Researcher: The target is bacterial dTDP-4-dehydrorhamnose 3,5-epimerase: MTRHWQRIESLVSGSMEVPGLPGVRLDTIPVFPDPRGTLHELFRVDEVPPGFQPLMACSSWSHSGVVRGPHQHVQQDDYFTFAGPSDFLVALWDARPGAAGADRGWLIEAGQTHPLHIYVPRGVVHGYKNVGSVSGLVVTVTSLLYRGWGRRDPVDEIRHELDPKVPYVFPEV

The starting antibody Fv is: VH: EVQLEESGGGLVTPGGSLRLSCAASGYTIGNQPHSWVRQTPEKRLEWVAFITANSGQTSYPDTVKGRFTISRDDAKNTLYLQMSSLQSEDTAMYYCTRHADFTFKYWGRGTTLTVSS VL: QAVVTQESALTTSPGETVTLTCRSSTGDVGGVYTANWVQEKPDHLFTGLIGATDLRSAGVPVRFSGSLIGGKAALTITGAQTEDEAIYFCALRHILTWVFGGGTKLTVL

In silico complex, binder last:
Amino acid sequence: MTRHWQRIESLVSGSMEVPGLPGVRLDTIPVFPDPRGTLHELFRVDEVPPGFQPLMACSSWSHSGVVRGPHQHVQQDDYFTFAGPSDFLVALWDARPGAAGADRGWLIEAGQTHPLHIYVPRGVVHGYKNVGSVSGLVVTVTSLLYRGWGRRDPVDEIRHELDPKVPYVFPEV
Amino acid sequence: EVQLEESGGGLVTPGGSLRLSCAASGYTIGNQPHSWVRQTPEKRLEWVAFITANSGQTSYPDTVKGRFTISRDDAKNTLYLQMSSLQSEDTAMYYCTRHADFTFKYWGRGTTLTVSS
Amino acid sequence: QAVVTQESALTTSPGETVTLTCRSSTGDVGGVYTANWVQEKPDHLFTGLIGATDLRSAGVPVRFSGSLIGGKAALTITGAQTEDEAIYFCALRHILTWVFGGGTKLTVL
């Protein structure tokens, strides 16, 4: 059980590293509205964190109330976009060597009311819950191809939600 | 300390226009979602406008759509509500509110709009 | 537009558990809507307590909780205190629109 939760309420414009969680970065999303709707960029190679090499993009749709994760990657870094539909509560834990592990967690509001990119490097455990009433979209730009070139490799994922002795549990709210 | 201070209310004749202002302090207004909510003389609360963090996507109930515009000036840390084609039903105390934890968490003290002939 | 219905008034005593409810004419909370709960104390002092139906806002006493009961939103005060005497509004959210209920006047005697 996580004993210490930190809510991240303040996000200044631009980018910030999450306090106490090295290498995890929040970026604001400029959104360009017009009479037809809106447009926003998912990533730019001149703006992503140094050393992040985007190779693939995917999207997931989650029904209301659904939690995805918690899980982590061994060699993959993720650049998430939470820009709607719906809102998400995002939970993070640092499973990297020497870190607090499951003892300390971070909570971030992200989605249609609070558009954010979240950079999650390998070794950071993450999960997100659709807290709205409609299906929600999360776009992920990844530093590895899903199952490698030609889909010949195993998935780079440790799925903590499948572990019966799970130390990483998405908080009940 | 998060503080919100509304101003610009007053007496307007039907069909008139008015802009309300909300000065924010203790945080950067553009990084947080905001609403305008009004309390009618009958003490009912009505949500009338919303703006997202950063992107500035807006929404309105049908009762004010096309007449009210929420906007924000990040350099002045100020939220606005531009109102036009005002009617007697728009008479209310108007609050600006900052969303947090997916709710209307922080509220100002309000500014009064009266629409009468 | 939806009609959002709350009890007009409830009375409780210090130490008792009380539950306020909130429903919509046009759909279930948890299906179509999520719920927000807002407290109004004297001199127009408003504060948000609960968002996303069951997320207690930071700094809100743990005696306040949000839940779903049969398609309605519920605000439960476990061990009511005299300072909890207030008007409690729910707001039901769909996507980026909100509709407030009429509010429940809670009296703590």

Where do they meet?

Modeller: Numbering runs sequentially along each chain; binder residues carry VH or VL, and unprefixed residues are the target's. VH Pro33, VH Phe50 and VH Thr52 gather around Thr113 in a target loop. VH Asp101 and VL Arg93 form salt bridges with the strand residues Arg7 and Asp87, respectively, while VL also covers the loop from Val131 to Ser133. All structures and binding effects here are computed, not measured.

Researcher: Which way does affinity move with VH S55A, VL A52I and VL R93Y?

Modeller: Sharply downward, by prediction. In the parent, meaning the best design so far, VH Ser55 rests on Val31, VL Ala52 on Val131, and VL Arg93 pairs with Asp87. The candidate has no reliable pose. Losing the salt bridge is a plausible cause, but the edits cannot be separated.

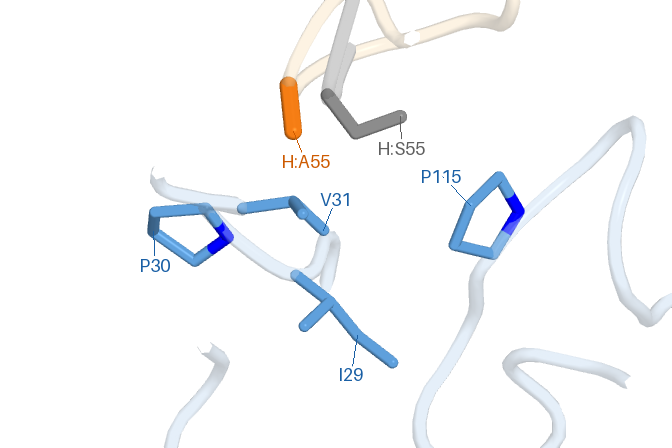
VH S55A overlaid on the parent's pose near Ile29, Pro30, Val31 and Pro115, with the old side chain gray, the new orange and target residues blue. Dashes in these pictures mark polar contacts in a single prediction; some don't hold up in repeat predictions, and the text doesn't count them.

Researcher: Is the binder improved by VH F102L, VL L55F and VL R93L?

Modeller: It appears not; predicted binding is far worse, and the placement uncertain. Leucines replace both the ring lying against Asp87, Glu109 and Val131 and the charge facing Asp87, while the side chain on Val173 grows. Any of these could be responsible.

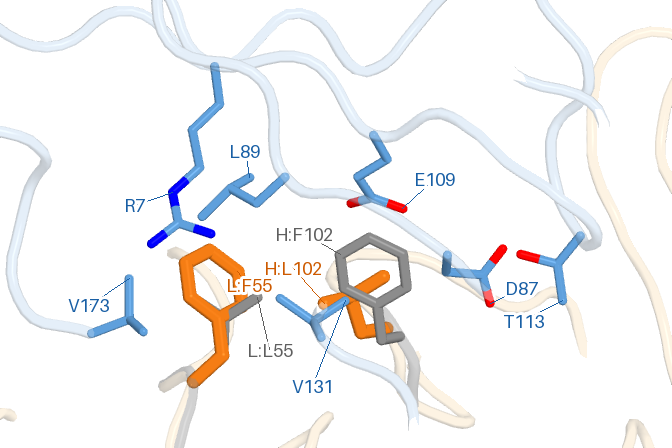
VH F102L and VL L55F overlaid on the parent's pose, with Asp87, Glu109, Val131 and Val173.

Researcher: Should VH Q57H be considered a downgrade from the parent?

Modeller: Yes, a large predicted downgrade. VH Gln57 has no stable target contact, yet with histidine no dependable pose emerges. The contacts do not explain this.

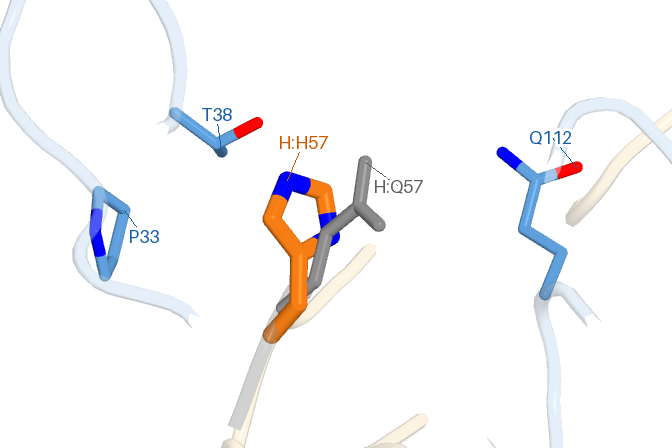
VH Q57H with target Pro33, Thr38 and Gln112.

Researcher: Predict the consequence of VH N54L, VL T34S and VL D54Y for target engagement.

Modeller: Probably much weaker engagement. In the parent, VH Asn54 meets Thr28, VL Thr34 lies against Gly132 and Ser133, and VL Asp54 grazes Val173. Lost polar groups, a missing methyl or added bulk might spoil the fit, but the candidate's pose is too uncertain to tell.

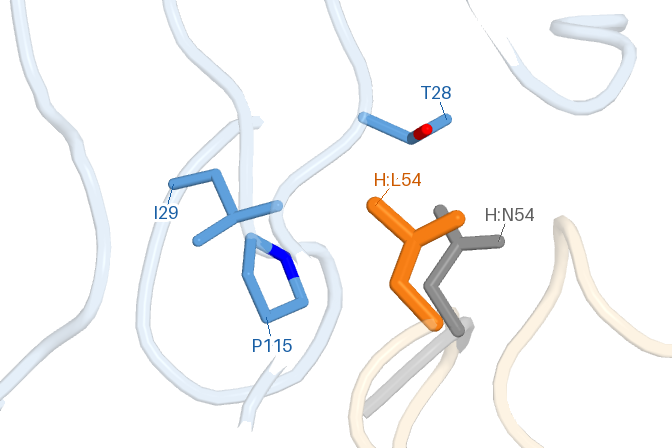
VH N54L overlaid on the parent's pose near Thr28, Ile29 and Pro115.

Researcher: Does VL L55A make the binder stick better?

Modeller: No, modelled binding is much worse, with no settled pose. This CDR-L2 leucine leans on Val173, and alanine is presumably too short to keep that hydrophobic contact.

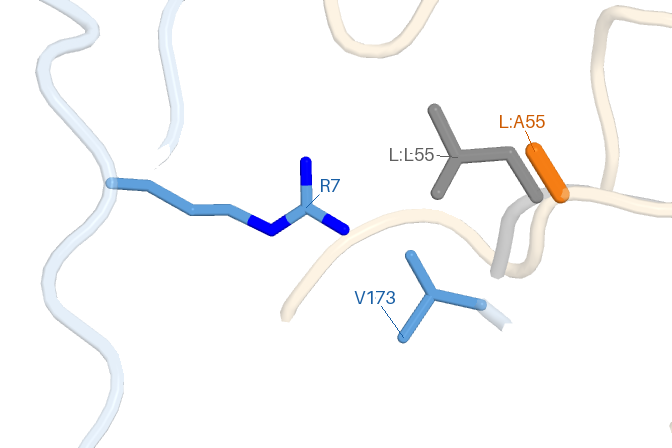
VL L55A with Arg7 and Val173.

Researcher: Do you estimate that VH P33L strengthens, weakens or preserves binding?

Modeller: Weakens it greatly, by this estimate. The CDR-H1 proline sits against Thr113, whereas the leucine candidate cannot be placed reliably. Proline's compact ring may supply both a close fit and backbone rigidity.

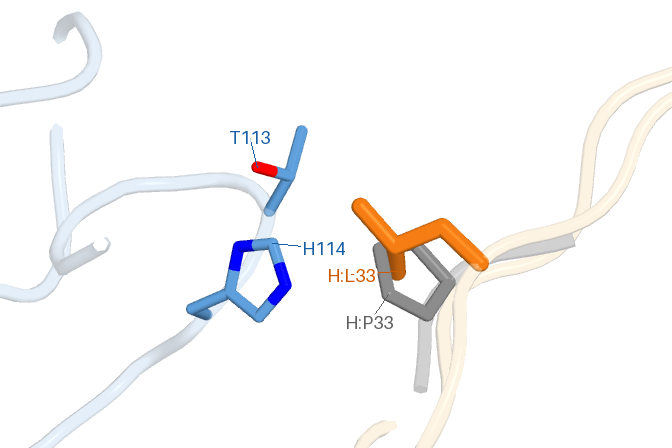
VH P33L with Thr113 and His114.

Researcher: Which direction does affinity take with VH G30S?

Modeller: Upward, in the prediction, so this becomes the parent. Neither residue holds a target contact, but elsewhere VH Arg98 gains a salt bridge with Glu9 and VH Phe102 reaches Leu89. Serine is less flexible than glycine and may help indirectly by steadying CDR-H1.

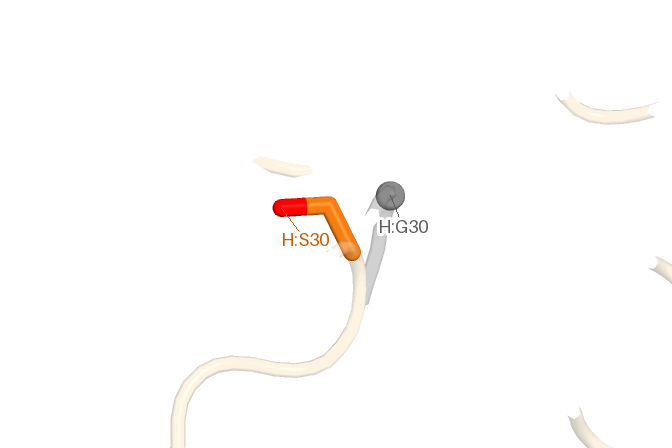
VH G30S, with no target residue near enough to draw.

Researcher: Do VH N31W, VL Y33W and VL R93Y improve the binder?

Modeller: Apparently not; computed binding falls steeply, leaving no trustworthy pose. VH Asn31 hydrogen-bonds to Leu11's backbone and, through its own backbone, to His114, while VL Tyr33 only brushes Ser133. Tryptophan may crowd the asparagine's site, but the charge facing Asp87 is also removed.

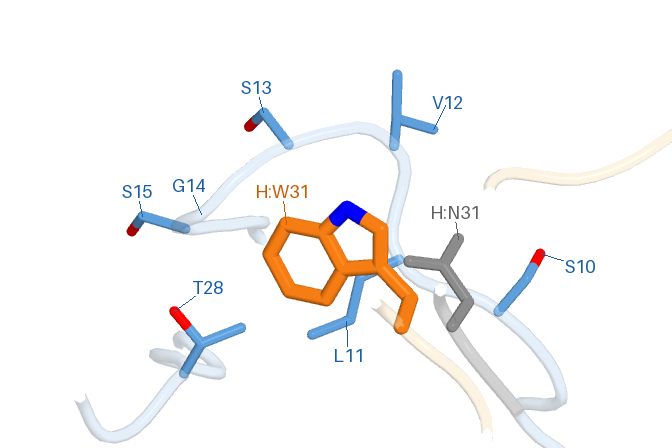
VH N31W with Leu11, Val12, Ser13 and Thr28.

Researcher: Does VL L96P count as a downgrade?

Modeller: Yes, a severe one is predicted. The leucine rests against Gln112, and with proline the binding arrangement is unresolved. Proline could both shorten that reach and distort CDR-L3, which also carries VL Arg93.

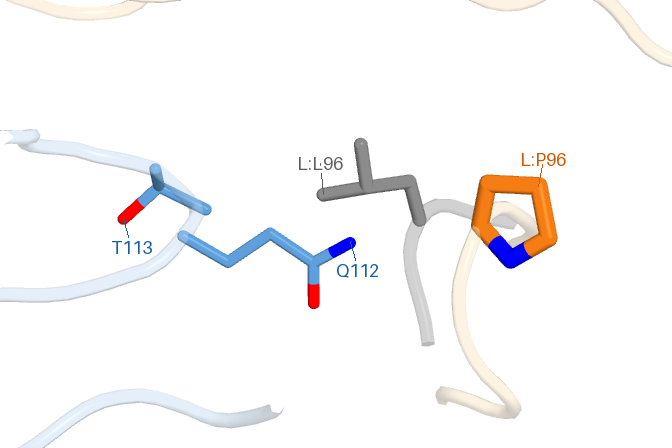
VL L96P overlaid on the parent's pose near Gln112 and Thr113.

Researcher: What do you predict for engagement with VH D101S, VL G31S and VL D54Q?

Modeller: Probably much stronger engagement, and all three edits carry forward. VH Asp101 pairs with Arg7 but sits near the negative Glu9 and Glu109. Serine hydrogen-bonds to Arg7 and Glu9 and keeps the backbone bond to Glu109. Relief of repulsion may outweigh losing both that salt bridge and the one from VH Arg98 to Glu9. VL position 31 still skims Ser133, and VL position 54 eases away from Val173, but no edit can be credited alone.

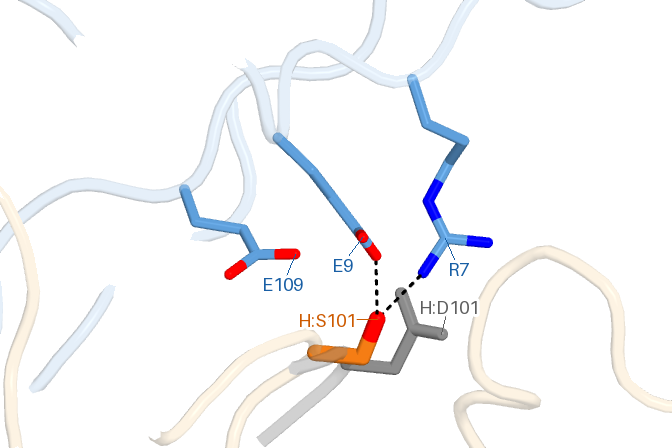
VH D101S with Arg7, Glu9 and Glu109.

Researcher: Does the binder hold on better with VH Y106F?

Modeller: No, predicted binding stays roughly where it is, and the parent is kept. Removing the hydroxyl gives up only a marginal contact with Glu9. Elsewhere, VH Asn31 gains contact with Ser13 while VL Leu55 loses Val173.

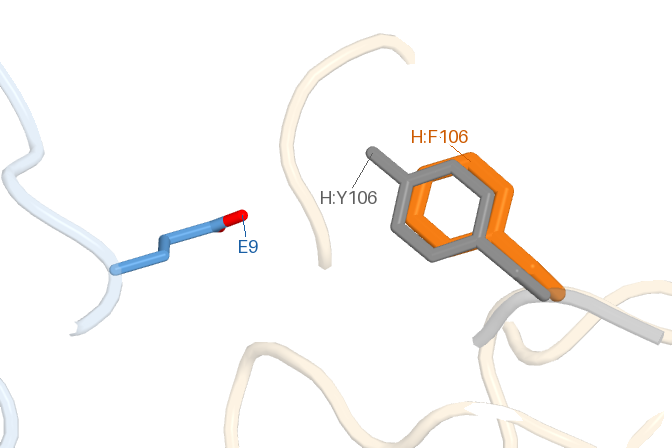
VH Y106F with Glu9.

Researcher: What is your best estimate for VH Y106F together with VL R93K and VL L96A?

Modeller: Binding is expected to weaken greatly, and no clear pose emerges. Since VH Y106F alone is about neutral, suspicion falls on the VL edits. Lysine keeps the charge but may lack arginine's reach to Asp87, and alanine offers Gln112 less surface.

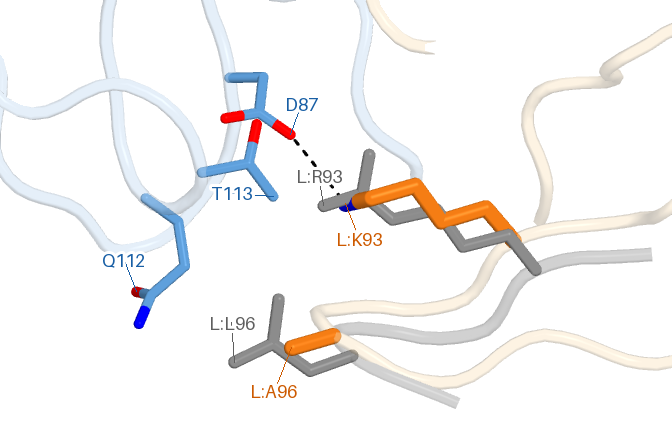
VL R93K and VL L96A with Asp87, Gln112 and Thr113.

Researcher: Where does affinity go with VH N54D, VL Y33H and VL A52L?

Modeller: Far downward, as modelled. VH position 54 leaves Thr28 for Val31 and Pro115, hydrogen-bonding to Val31's backbone. VH Asn31 trades Leu11, Val12 and His114 for Thr28, and VH Pro33 picks up His114. The edited VL positions keep their contacts. The rearrangement around VH Asn31 may be costly, though which edit drives it is unclear.

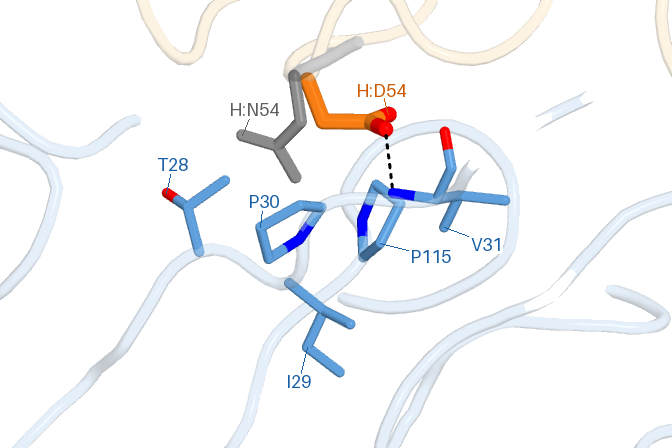
VH N54D with Thr28, Val31 and Pro115.

Researcher: Is the binder improved by VH S101F?

Modeller: It appears so; predicted binding improves, making this the parent. Serine's hydrogen bonds to Arg7 and Glu9 give way to a ring nestled against Arg7, Ile8, Glu9, Leu89, Leu107, Ile108 and Glu109. The backbone bond to Glu109 survives. This suggests a hydrophobic patch among the charges that serine is too small to cover.

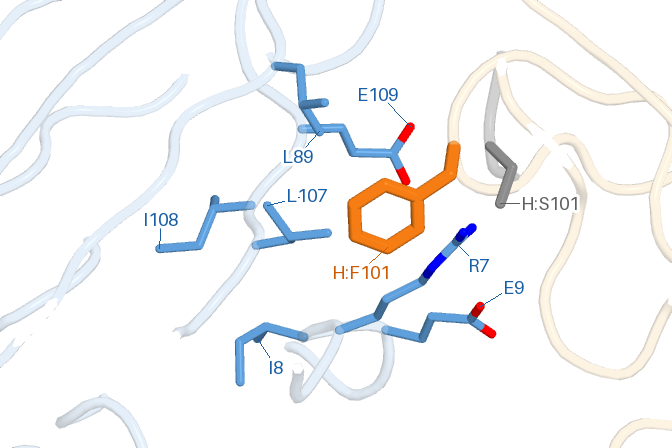
VH S101F with Arg7, Ile8, Glu9, Leu89, Leu107, Ile108 and Glu109.

Researcher: Is VL G30H a downgrade from that parent?

Modeller: No, essentially a lateral move in the prediction, so the parent stays. Glycine just grazes Ser64 and histidine finds no lasting partner, suggesting a peripheral position.

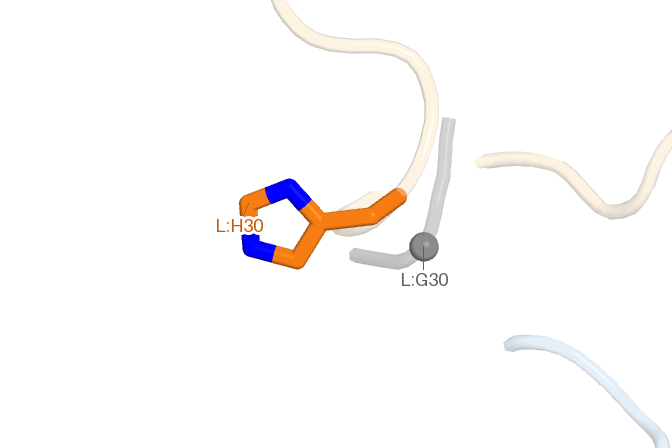
VL G30H, with no target residue close enough to show.

Researcher: Predict how VH F101Y, VL A52G and VL A58D affect engagement.

Modeller: Probably far weaker engagement. Tyrosine hydrogen-bonds to Glu9 but loses Ile8, Leu89, Leu107 and Ile108, perhaps because its hydroxyl resists burial. VL Gly52 scarcely reaches Val131, and VL position 58 swaps contact with Arg7 for a negative charge near Glu9. Hydrogen bonds from VH Asn31, VH Arg98 and VL Arg56 also disappear. Each edit could contribute.

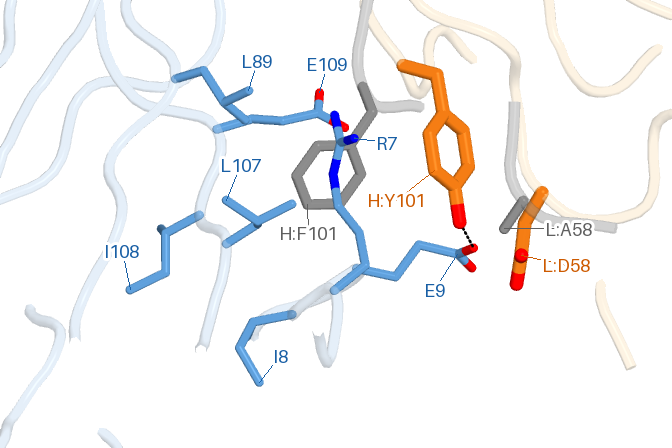
VH F101Y and VL A58D with Arg7, Glu9, Leu89, Leu107 and Glu109.

Researcher: Which design is best overall?

Modeller: The one carrying VH G30S, VH D101F by way of serine, VL G31S and VL D54Q. Its interface is confidently modelled, and it is predicted to bind far better than the start: VH: EVQLEESGGGLVTPGGSLRLSCAASGYTISNQPHSWVRQTPEKRLEWVAFITANSGQTSYPDTVKGRFTISRDDAKNTLYLQMSSLQSEDTAMYYCTRHAFFTFKYWGRGTTLTVSS VL: QAVVTQESALTTSPGETVTLTCRSSTGDVGSVYTANWVQEKPDHLFTGLIGATQLRSAGVPVRFSGSLIGGKAALTITGAQTEDEAIYFCALRHILTWVFGGGTKLTVL

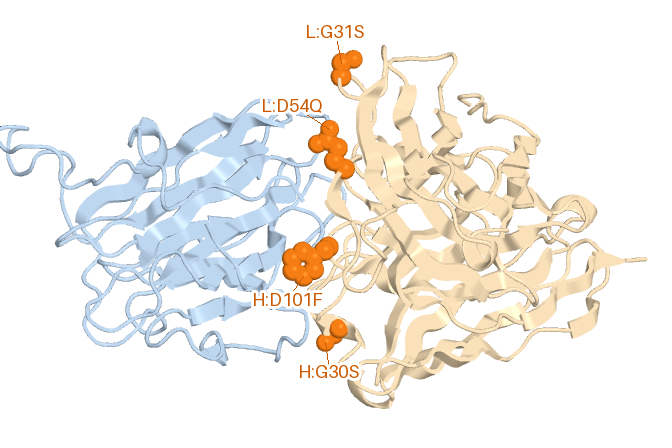
The final complex, with the target pale blue, the binder pale orange and side chains differing from the start as orange spheres.

Researcher: What does this target want from a binder?

Modeller: The predictions favor phenylalanine at VH 101, covering the strand patch around Leu89, Leu107 and Ile108, with VH Phe102 alongside. Near Glu9 they favor positive partners, here VH Arg98 and VH Lys105, which both form salt bridges with it in the final design. Asp87 appears to want VL Arg93: every replacement fares badly, though always alongside other edits.

On the target's loops, they favor compact VH Pro33 against Thr113, hydrogen-bonding VH Asn31 near Leu11 and Ser13, and leucines at VL 55 and VL 96 facing Val173 and Gln112. Serine is preferred to glycine at VH 30, apparently for indirect reasons.

They argue against acidic side chains near Glu9 and Glu109, trimming VL Leu55, and proline at VL 96. Nor is a position safe to edit merely because it lacks contacts, as VH Q57H shows.